# A nanobody on the helical face of an alpha/beta hydrolase

The surface covered by this nanobody lay on an alpha/beta hydrolase from Pseudomonadota, where helices and neighboring loops presented hydrophobic side chains among polar and charged ones. All structures and binding outcomes described here, however plausible, were computed rather than measured.

Target sequence: MTTNVLIVPGYHGSGEAHWQSWLQARLPHARRVDGIDWETPALFDWAQAIILNLARSSAPTILVAHSFGCLASALAIAHRPQSVAGAILVAPADPERFGVSGTRDHSYPQADSIARFLPERRLEIRGLMVGSRNDPWMKLPHAHAWATRWGLSFHDAGAVGHINTDSGFGPWPWIEQLTEALGNRIIQQRPVTHWQHRSYRYDLINKPIGAQRLLYA

Starting nanobody: QVQLQESGGGSVQPGGSLTLSCAASGYTSSIARTGWFRQAPGKENEGVAAISISGHKKTYADSVKGRFTISRDNAKDTVYLRMNSLKPEDTAIYYCASTTDLVYDWSYFQYWGQGTQVTVSS

Modelled complex:
């Protein structure tokens, strides 16, 4: 029995140098979600695409998402909790930046953000959210608050930007190890109760080498 | 509560056009899609067209593809069905409906309007 991995990029997608593309190439059961227009960050449309991709297999699936993809993944989990066995949500974007049709136009102050459409309760799955102290798309305390609301463990990765190619995140052995560890826990524990990151600090000591070099630019 | 109000129905000749409107009111925080259904005399209810809350994802029944266009104006909370090249078999009561479900095209719709009559006859 194997656990599927569904890679969910953010706004503008994830190019060849992105850690999600690196991870996809390393995991034999990883696929990239299809059916998304990467230039149109529309929460409900992206969540629909994720749900349709989940329906293609009866095997348990881990979502590994970045940025806006984290928000769409959370909504998809709330709508189809039986289809998702776990999630790793990396550098979620701030929902206040987005409306239902795409990025929010600040010249229309009555436009509502998508925050009110996101799940208001625990997702009831094993998962981790990874935040960054200097993420230009999301303040760390806000990311932590979303993780708490959704019942996810939270990892503070330090000052590592948006955790993308520009901040040095290509090859990222830590995310591969974490994804494999989550998959092994799912296979061993059929009823999901709790996933505690007891080796959390130990496993998170290894940061990608390139992140520090990009910060000097 | 979500309330849906249709307008724009009426009588036209074959080949004519009509535009239906569906104005939504009430708390809509979970509505993912809005659509149009129709019921002809002696027939079961059938889905016609649906649109996501974003306005970007649209679905049409095969019988209306190329003739009907669904659109929405989120500033007005209104969904439109522009019906061109109308045929006598398009005669029905047309209902606006909405759902919290993201995926199933014609399956579960939770909130329904009262309907508006469209009649196509020579």
């Amino acid at each position: 029995m194997t656990t599927n991995v569904l890679i969910v990029p953010g706004y503008h997608g994830s190019g060849e140098a992105h850690w999600q593309s690196w991870l996809q190439a390393r995991l034999p059961h990883a696929r990239r979600v299809d059916g998304i227009d990467w230039e149109t960050p529309a929460l409900f449309d992206w969540a629909q695409a994720i749900i349709l991709n989940l329906a293609r297999s009866s095997a348990p699936t881990i979502l590994v998402a970045h940025s806006f993809g984290c928000l769409a993944s959370a909504l998809a989990i709330a709508h189809r909790p039986q289809s998702v066995a776990g999630a790793i949500l990396v550098a979620p974007a701030d929902p206040e930046r987005f409306g239902v049709s795409g990025t929010r136009d600040h010249s229309y102050p009555q436009a509502d953000s998508i925050a009110r459409f996101l799940p208001e309760r625990r997702l009831e799955i094993r998962g981790l959210m990874v935040g960054s102290r200097n993420d230009p798309w999301m303040k760390l305390p806000h990311a932590h608050a979303w993780a708490t609301r959704w019942g996810l463990s939270f990892h503070d990765a330090g000052a590592v930007g948006h955790i993308n190619t520009d901040s040095g995140f290509g090859p990222w052995p830590w995310i591969e190890q974490l994804t494999e560890a989550l998959g092994n826990r799912i296979i061993q524990q059929r009823p999901v109760t709790h996933w505690q990151h007891r080796s959390y600090r130990y496993d998170l000591i290894n940061k990608p080498i390139g992140a520090q070099r990009l910060l000097y630019a | 509560q979500v309330q849906l109000q249709e307008s724009g129905g009426g009588s036209v000749q074959p080949g004519g056009s009509l535009t239906l409107s569906c104005a939504a009111s009430g708390y809509t925080s979970s509505i993912a899609r809005t659509g149009w259904f129709r019921q002809a005399p002696g027939k079961e209810n059938e889905g016609v067209a649906a649109i996501s809350i974003s306005g970007h994802k649209k679905t049409y029944a095969d019988s209306v593809k190329g003739r009907f266009t669904i659109s929405r104006d989120n500033a007005k909370d209104t969904v439109y069905l522009r019906m061109n090249s109308l045929k006598p078999e398009d005669t029905a009561i047309y209902y606006c409906a909405s759902t919290t479900d993201l995926v199933y095209d014609w399956s579960y719709f939770q909130y329904w309007g009262q309907g508006t009559q469209v009649t196509v006859s020579s």

Residues are numbered sequentially along each chain, not by an antibody scheme. At the outset, the binder's three recognition loops, CDR1, CDR2 and CDR3, converged on the target's Phe44. CDR2 hydrogen-bonded to target Asp45 and Ser101, while CDR3 covered target Ile51 and paired with Arg80. Each design was made from, and compared with, the best so far, called the working design.

## The hydrophobic patch and its margins

The first design combined I53A and D105R. Binder Ile53 had rested against target Phe44 and Val100, while Asp105 had no steady partner. For this variant, predicted binding deteriorated sharply, and no reliable pose emerged. Alanine may have been too small to cover the patch, although the charge reversal could not be judged separately.

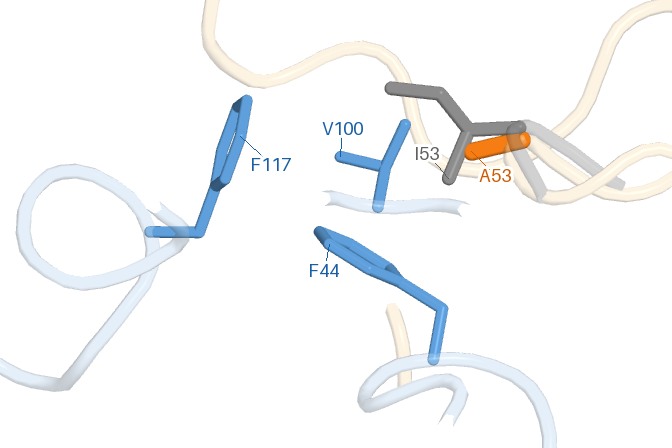
I53A beside target Phe44, Val100 and Phe117, with the old side chain gray, the new one orange and target residues blue. The close-ups each come from a single predicted structure, whose polar contacts are dashed; the text follows the consensus of the predictions, so the two can differ.

Next came V103I and Y104L. Binder Val103 had touched target Ile51 and Leu52, whereas Tyr104 made no lasting contact. This binder was predicted to underperform the working design. Its Ile103 retained only target Ile51, suggesting that a larger hydrophobic group did not necessarily fit better.

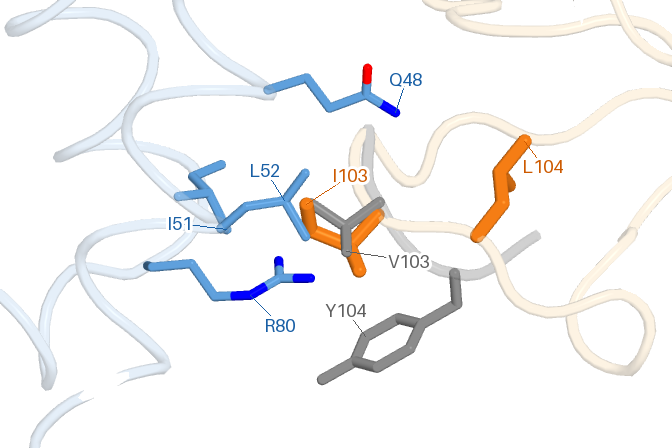
V103I and Y104L near target Gln48, Ile51, Leu52 and Arg80.

I53A was then paired with K57Q, altering the isoleucine on target Phe44 and Val100 and a lysine lying against target Asp45. With these replacements, modelled engagement was severely impaired. The binder could not be placed with confidence, and the recurrence of I53A pointed toward lost hydrophobic packing without isolating it.

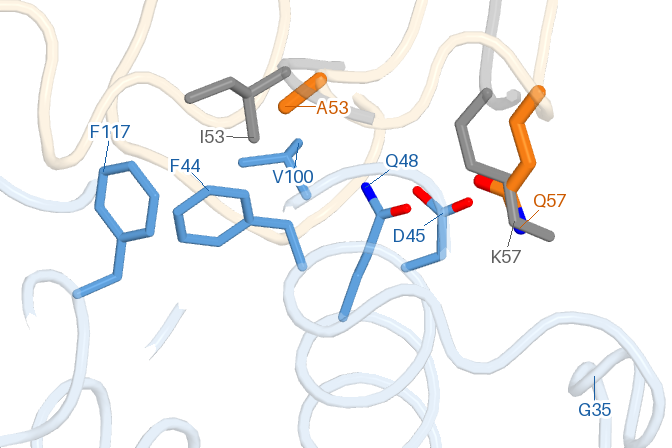
K57Q and I53A with target Phe44, Asp45, Gln48 and Val100.

R33W and D105R changed binder residues that had no steady contact with the target. The pair was predicted to benefit binding and entered the working design. Binder Trp33 grazed target Gln48, Arg105 remained free, and binder Ser29 settled against target Phe117. The gain may have been partly indirect, since the replaced residues' contacts explained little.

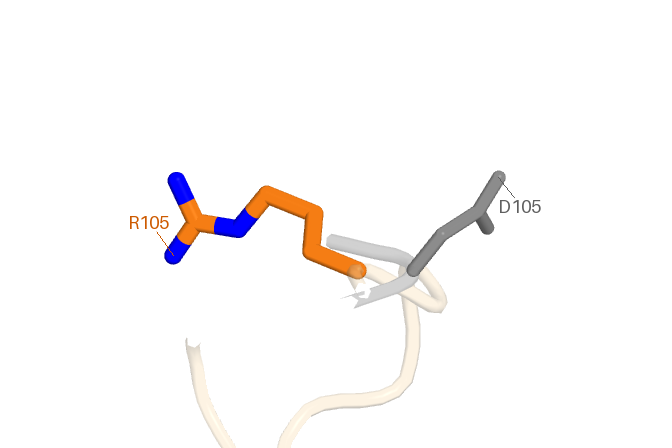
D105R, with no target residue close enough to be drawn.

## The polar contacts of CDR2

S54Y was introduced with T100N. Binder Ser54 had hydrogen-bonded to target Asp45 and, through its backbone, to Ser101, while binder Thr100 brushed target His79. Binding probably deteriorated greatly, and no dependable pose was found. A tyrosine ring may not have fitted where the small serine placed its hydroxyl.

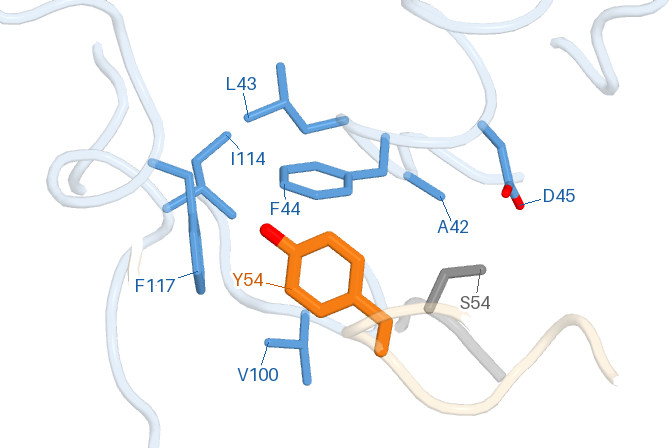
S54Y among target Ala42, Phe44, Asp45 and Val100.

Another design joined H56V to D101E. Binder His56 had lain against target Thr40 and Ser101, hydrogen-bonding to the latter's backbone, and Asp101 formed a salt bridge with target Arg80. In the predictions, this binder fell far short of the working design. Glutamate kept the bridge, but valine only skimmed target Thr40, Ala42 and Asp45, making the loss of histidine's packing and hydrogen bond the likelier cause.

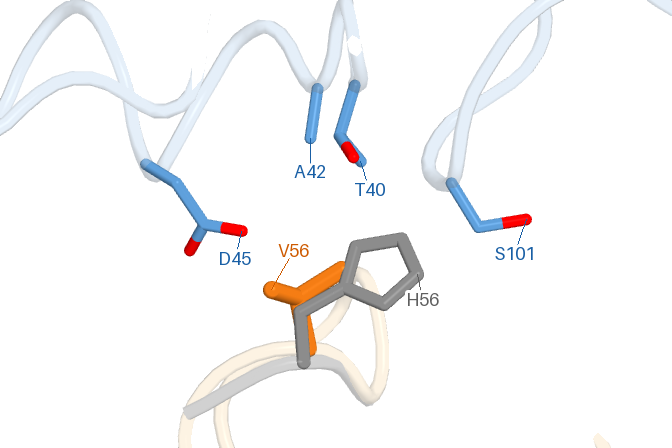
H56V beside target Thr40, Ala42, Asp45 and Ser101.

A32F and K57Y put aromatic rings where the binder had met target Phe44 and Asp45, respectively. Engagement was likely impaired. Both contacts survived and Phe32 reached target His79, but the pose shifted. Binder His56 exchanged target Thr40 and Ser101 for Asp45, and binder Leu102 lost its backbone hydrogen bond to target Gln48. The added bulk seemed to have displaced neighboring interactions.

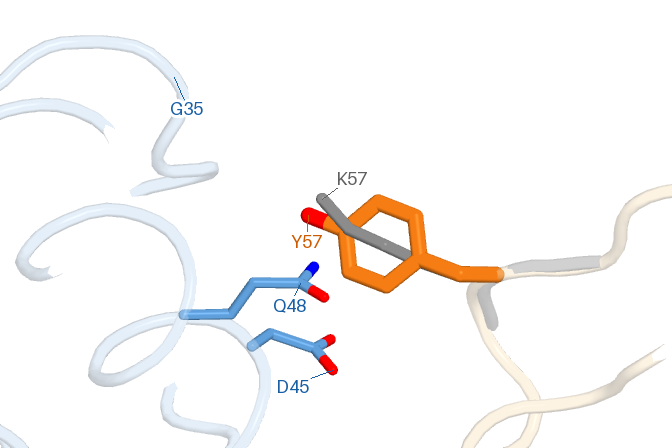
K57Y near target Gly35, Asp45 and Gln48.

## CDR3 against the helices

L102S and V103M altered adjacent binder residues. Leu102 had nestled among target Phe44, Ala47, Ile51, Leu75 and His79, its backbone bonded to Gln48, while Val103 covered target Ile51 and Leu52. The pair was predicted to be highly detrimental, leaving no credible pose. Serine was plausibly too polar for this largely nonpolar hollow, though methionine may have contributed.

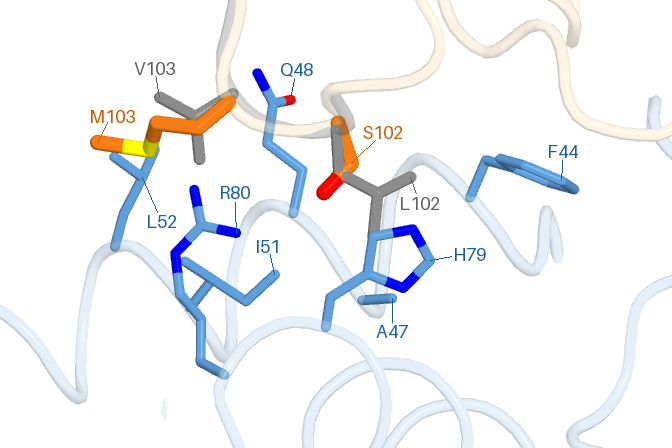
L102S and V103M with target Phe44, Gln48, Ile51, Leu52 and His79.

S54V and L102F replaced the serine bonded to target Asp45 and Ser101 and the leucine in that hollow. Computed binding deteriorated steeply, with no trustworthy placement. Valine lacked serine's hydroxyl and phenylalanine may have overfilled the hollow, so either could have been responsible.

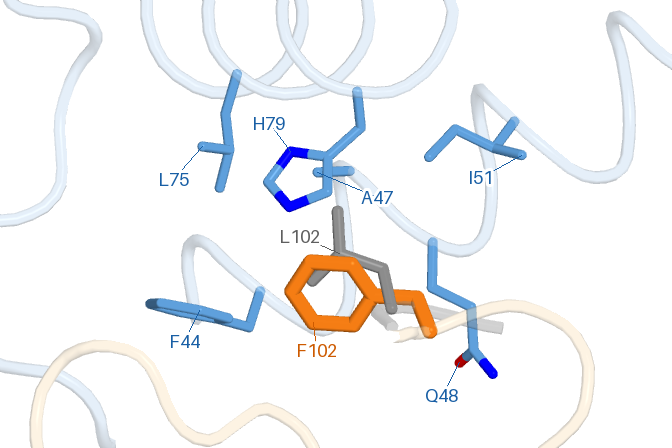
L102F among target Phe44, Ala47, Ile51, Leu75 and His79.

I31V, L102P and Y104G came together. Binder Leu102 had occupied the hollow, while Ile31 and Tyr104 lightly touched target Phe44 and Gln48, respectively. This binder was predicted to outbind the working design, and all three replacements were carried forward.

In a shifted pose, Pro102 met target Phe44, Ala47, Gln48, Ile51 and His79, giving up Leu75 and the hydrogen bond to Gln48. Binder Val103 gained packing against target Gln48, Val31 still grazed target Phe44, and Gly104 formed a backbone-to-backbone hydrogen bond with target Leu215, near the C-terminus. Rigid proline and flexible glycine may together have allowed a loop shape suited to both surfaces.

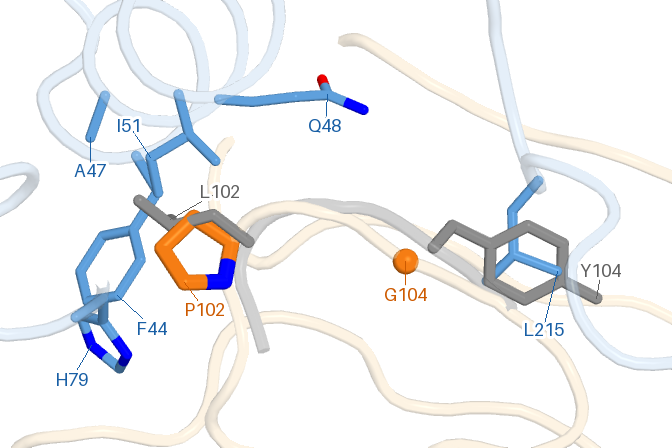
L102P and Y104G with target Phe44, Gln48, Ile51, His79 and Leu215.

## The target's C-terminal segment and the Asp45 edge

W33M and A50F followed. Binder Trp33 by then lay against target Leu215 and Tyr216, and Ala50 just reached that leucine. With this pair, engagement was expected to be impaired. Met33 only brushed target Gln48, and Phe50 found no steady partner. The pose moved, adding hydrogen bonds from binder Ser52 to target Asp45 and from the Pro102 backbone to target Gln48, but these apparently did not repay the lost tryptophan packing.

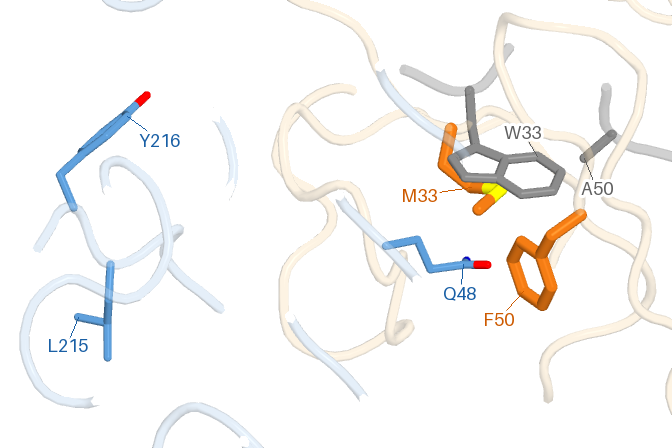
W33M and A50F near target Gln48, Leu215 and Tyr216.

S54V was next combined with Y108R. Binder Ser54 still bonded to target Asp45 and Ser101, and Tyr108 made glancing contact with target Arg80. The replacements were predicted to be strongly detrimental, and no pose was convincing. The missing hydroxyl was again suspect, although the new arginine might also have repelled the target's.

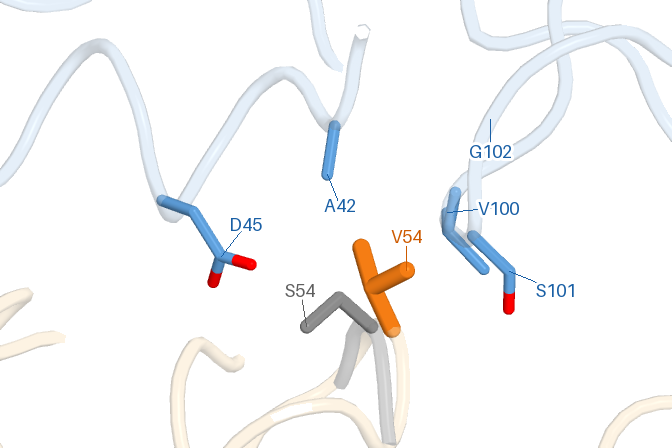
S54V beside target Ala42, Asp45, Val100 and Ser101.

S54L, R105W and W106G changed the same serine and two CDR3 residues. Binder Arg105 had come to lie along target Gln212 and Leu214, bonding to the former's backbone, while Trp106 covered target Leu215. For this variant, binding probably deteriorated drastically, and its position was left uncertain. Losses at both target Asp45 and the C-terminal segment were plausible.

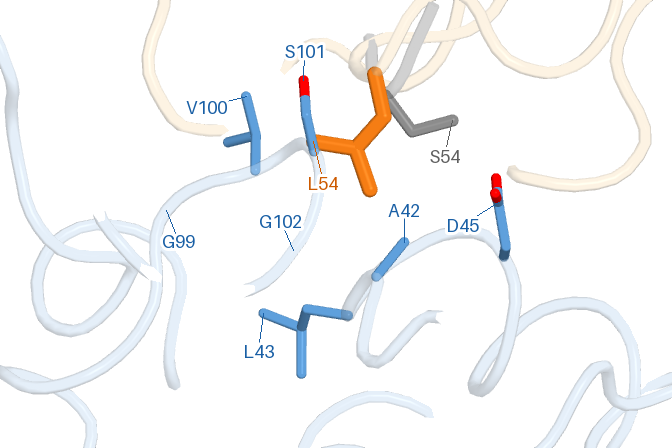
S54L among target Ala42, Leu43, Asp45, Val100 and Ser101.

W33Y, I53M and Y108F each kept the general character of a side chain. The original residues had, respectively, packed against target Leu215 and Tyr216, covered target Phe44, Val100 and Phe117, and grazed target Arg80. The modelled binder underperformed the working design by a wide margin and had no reliable pose. Exact shape may have mattered as much as hydrophobicity, though no single replacement could be blamed.

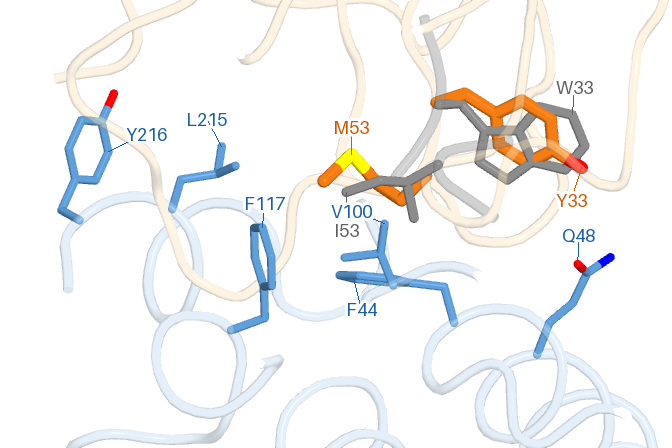
I53M and W33Y with target Phe44, Val100, Phe117, Leu215 and Tyr216.

## CDR1 and CDR2 around target Phe44

S30Y and S52Y replaced binder serines in light contact with the target, the first at Phe44 and Phe117 and the second at Asp45. Predicted engagement was greatly impaired, with no well-defined complex. One or both sites probably lacked room for a ring.

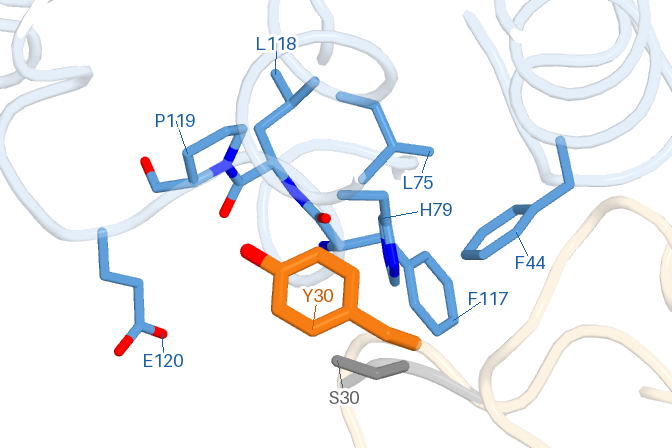
S30Y near target Phe44, Leu75, His79 and Phe117.

S30A and V31L altered binder residues that both skimmed target Phe44, the serine also reaching Phe117. The pair was predicted to be beneficial and joined the working design. Ala30 packed against both target rings, whereas Leu31 made no steady contact. A methyl group plausibly suited this aromatic surface better than a hydroxyl, although leucine could have helped by shaping the loop.

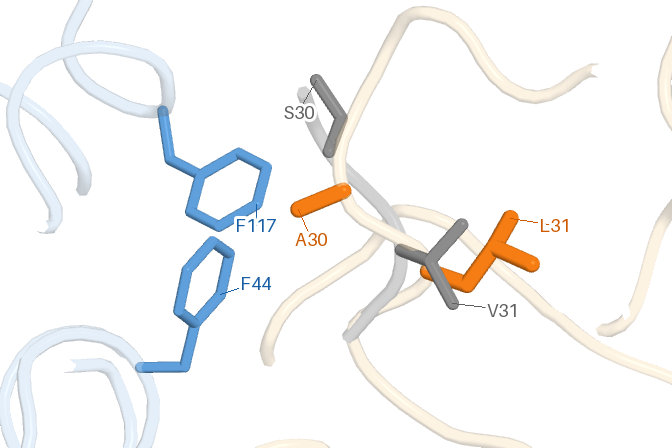
S30A and V31L beside target Phe44 and Phe117.

S52N, I53Y and K57Y all fell in CDR2. Binder Ser52 had grazed target Asp45, Ile53 covered target Phe44 and Val100, and Lys57 lay against target Asp45 while hydrogen-bonding to Gln48. Engagement was likely much impaired. In a different pose, Asn52 bonded to target Asp45 and Tyr57 touched target Asp45, Gln48, Leu52 and Ile205, but Tyr53 kept only target Val100. The new contacts apparently could not offset those given up by the isoleucine and lysine.

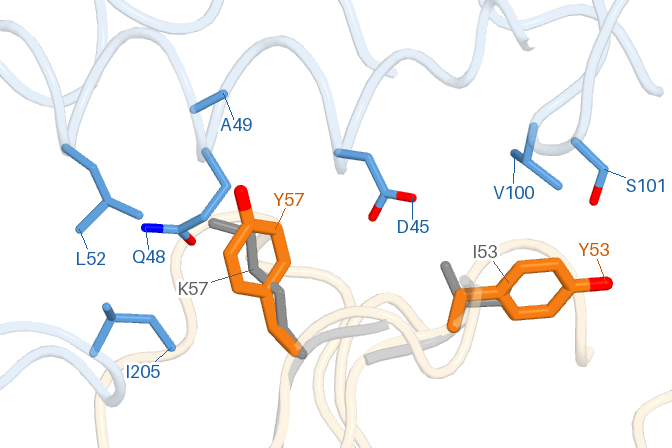
K57Y and I53Y with target Asp45, Gln48, Leu52, Val100 and Ile205.

## The interface as a whole

The best design carried S30A, I31L, R33W, L102P, Y104G and D105R. It was predicted to bind far better than the starting nanobody, and its interface was modelled with confidence.

Final sequence: QVQLQESGGGSVQPGGSLTLSCAASGYTSALAWTGWFRQAPGKENEGVAAISISGHKKTYADSVKGRFTISRDNAKDTVYLRMNSLKPEDTAIYYCASTTDPVGRWSYFQYWGQGTQVTVSS

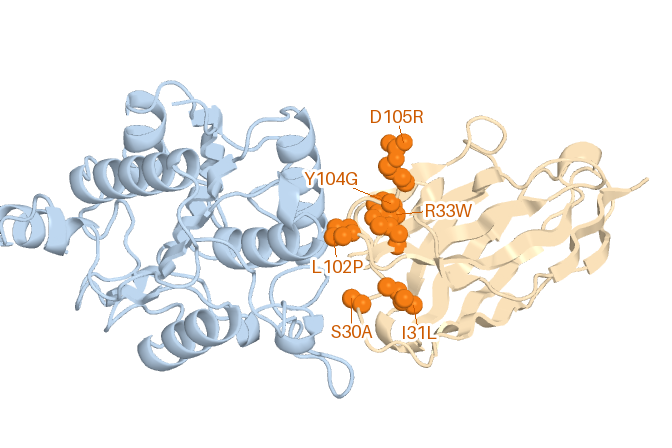
The whole final complex, with the target pale blue, the binder pale orange and side chains that differ from the start as orange spheres.

The predictions favored compact nonpolar side chains around the target's Phe44: alanines at binder positions 30 and 32, isoleucine at 53 and proline at 102, with Val103 covering target Ile51 and Leu52. They also favored keeping the polar rim, with binder Ser54, His56 and Lys57 facing target Asp45, Gln48 and Ser101, and an acidic residue at binder position 101 opposite target Arg80. Binder Trp33 and Gly104 accompanied predicted gains, although their contacts with the target's C-terminal segment were not among those of the final interface.

Designs fared poorly when they replaced binder Ile53 or Ser54, put serine at 102, or introduced aromatic rings at 30, 32, 102 or within CDR2. Because replacements always came in groups, these preferences remained inferences, but together they favored a close hydrophobic fit that left the CDR2 hydrogen bonds to target Asp45 and Ser101 in place.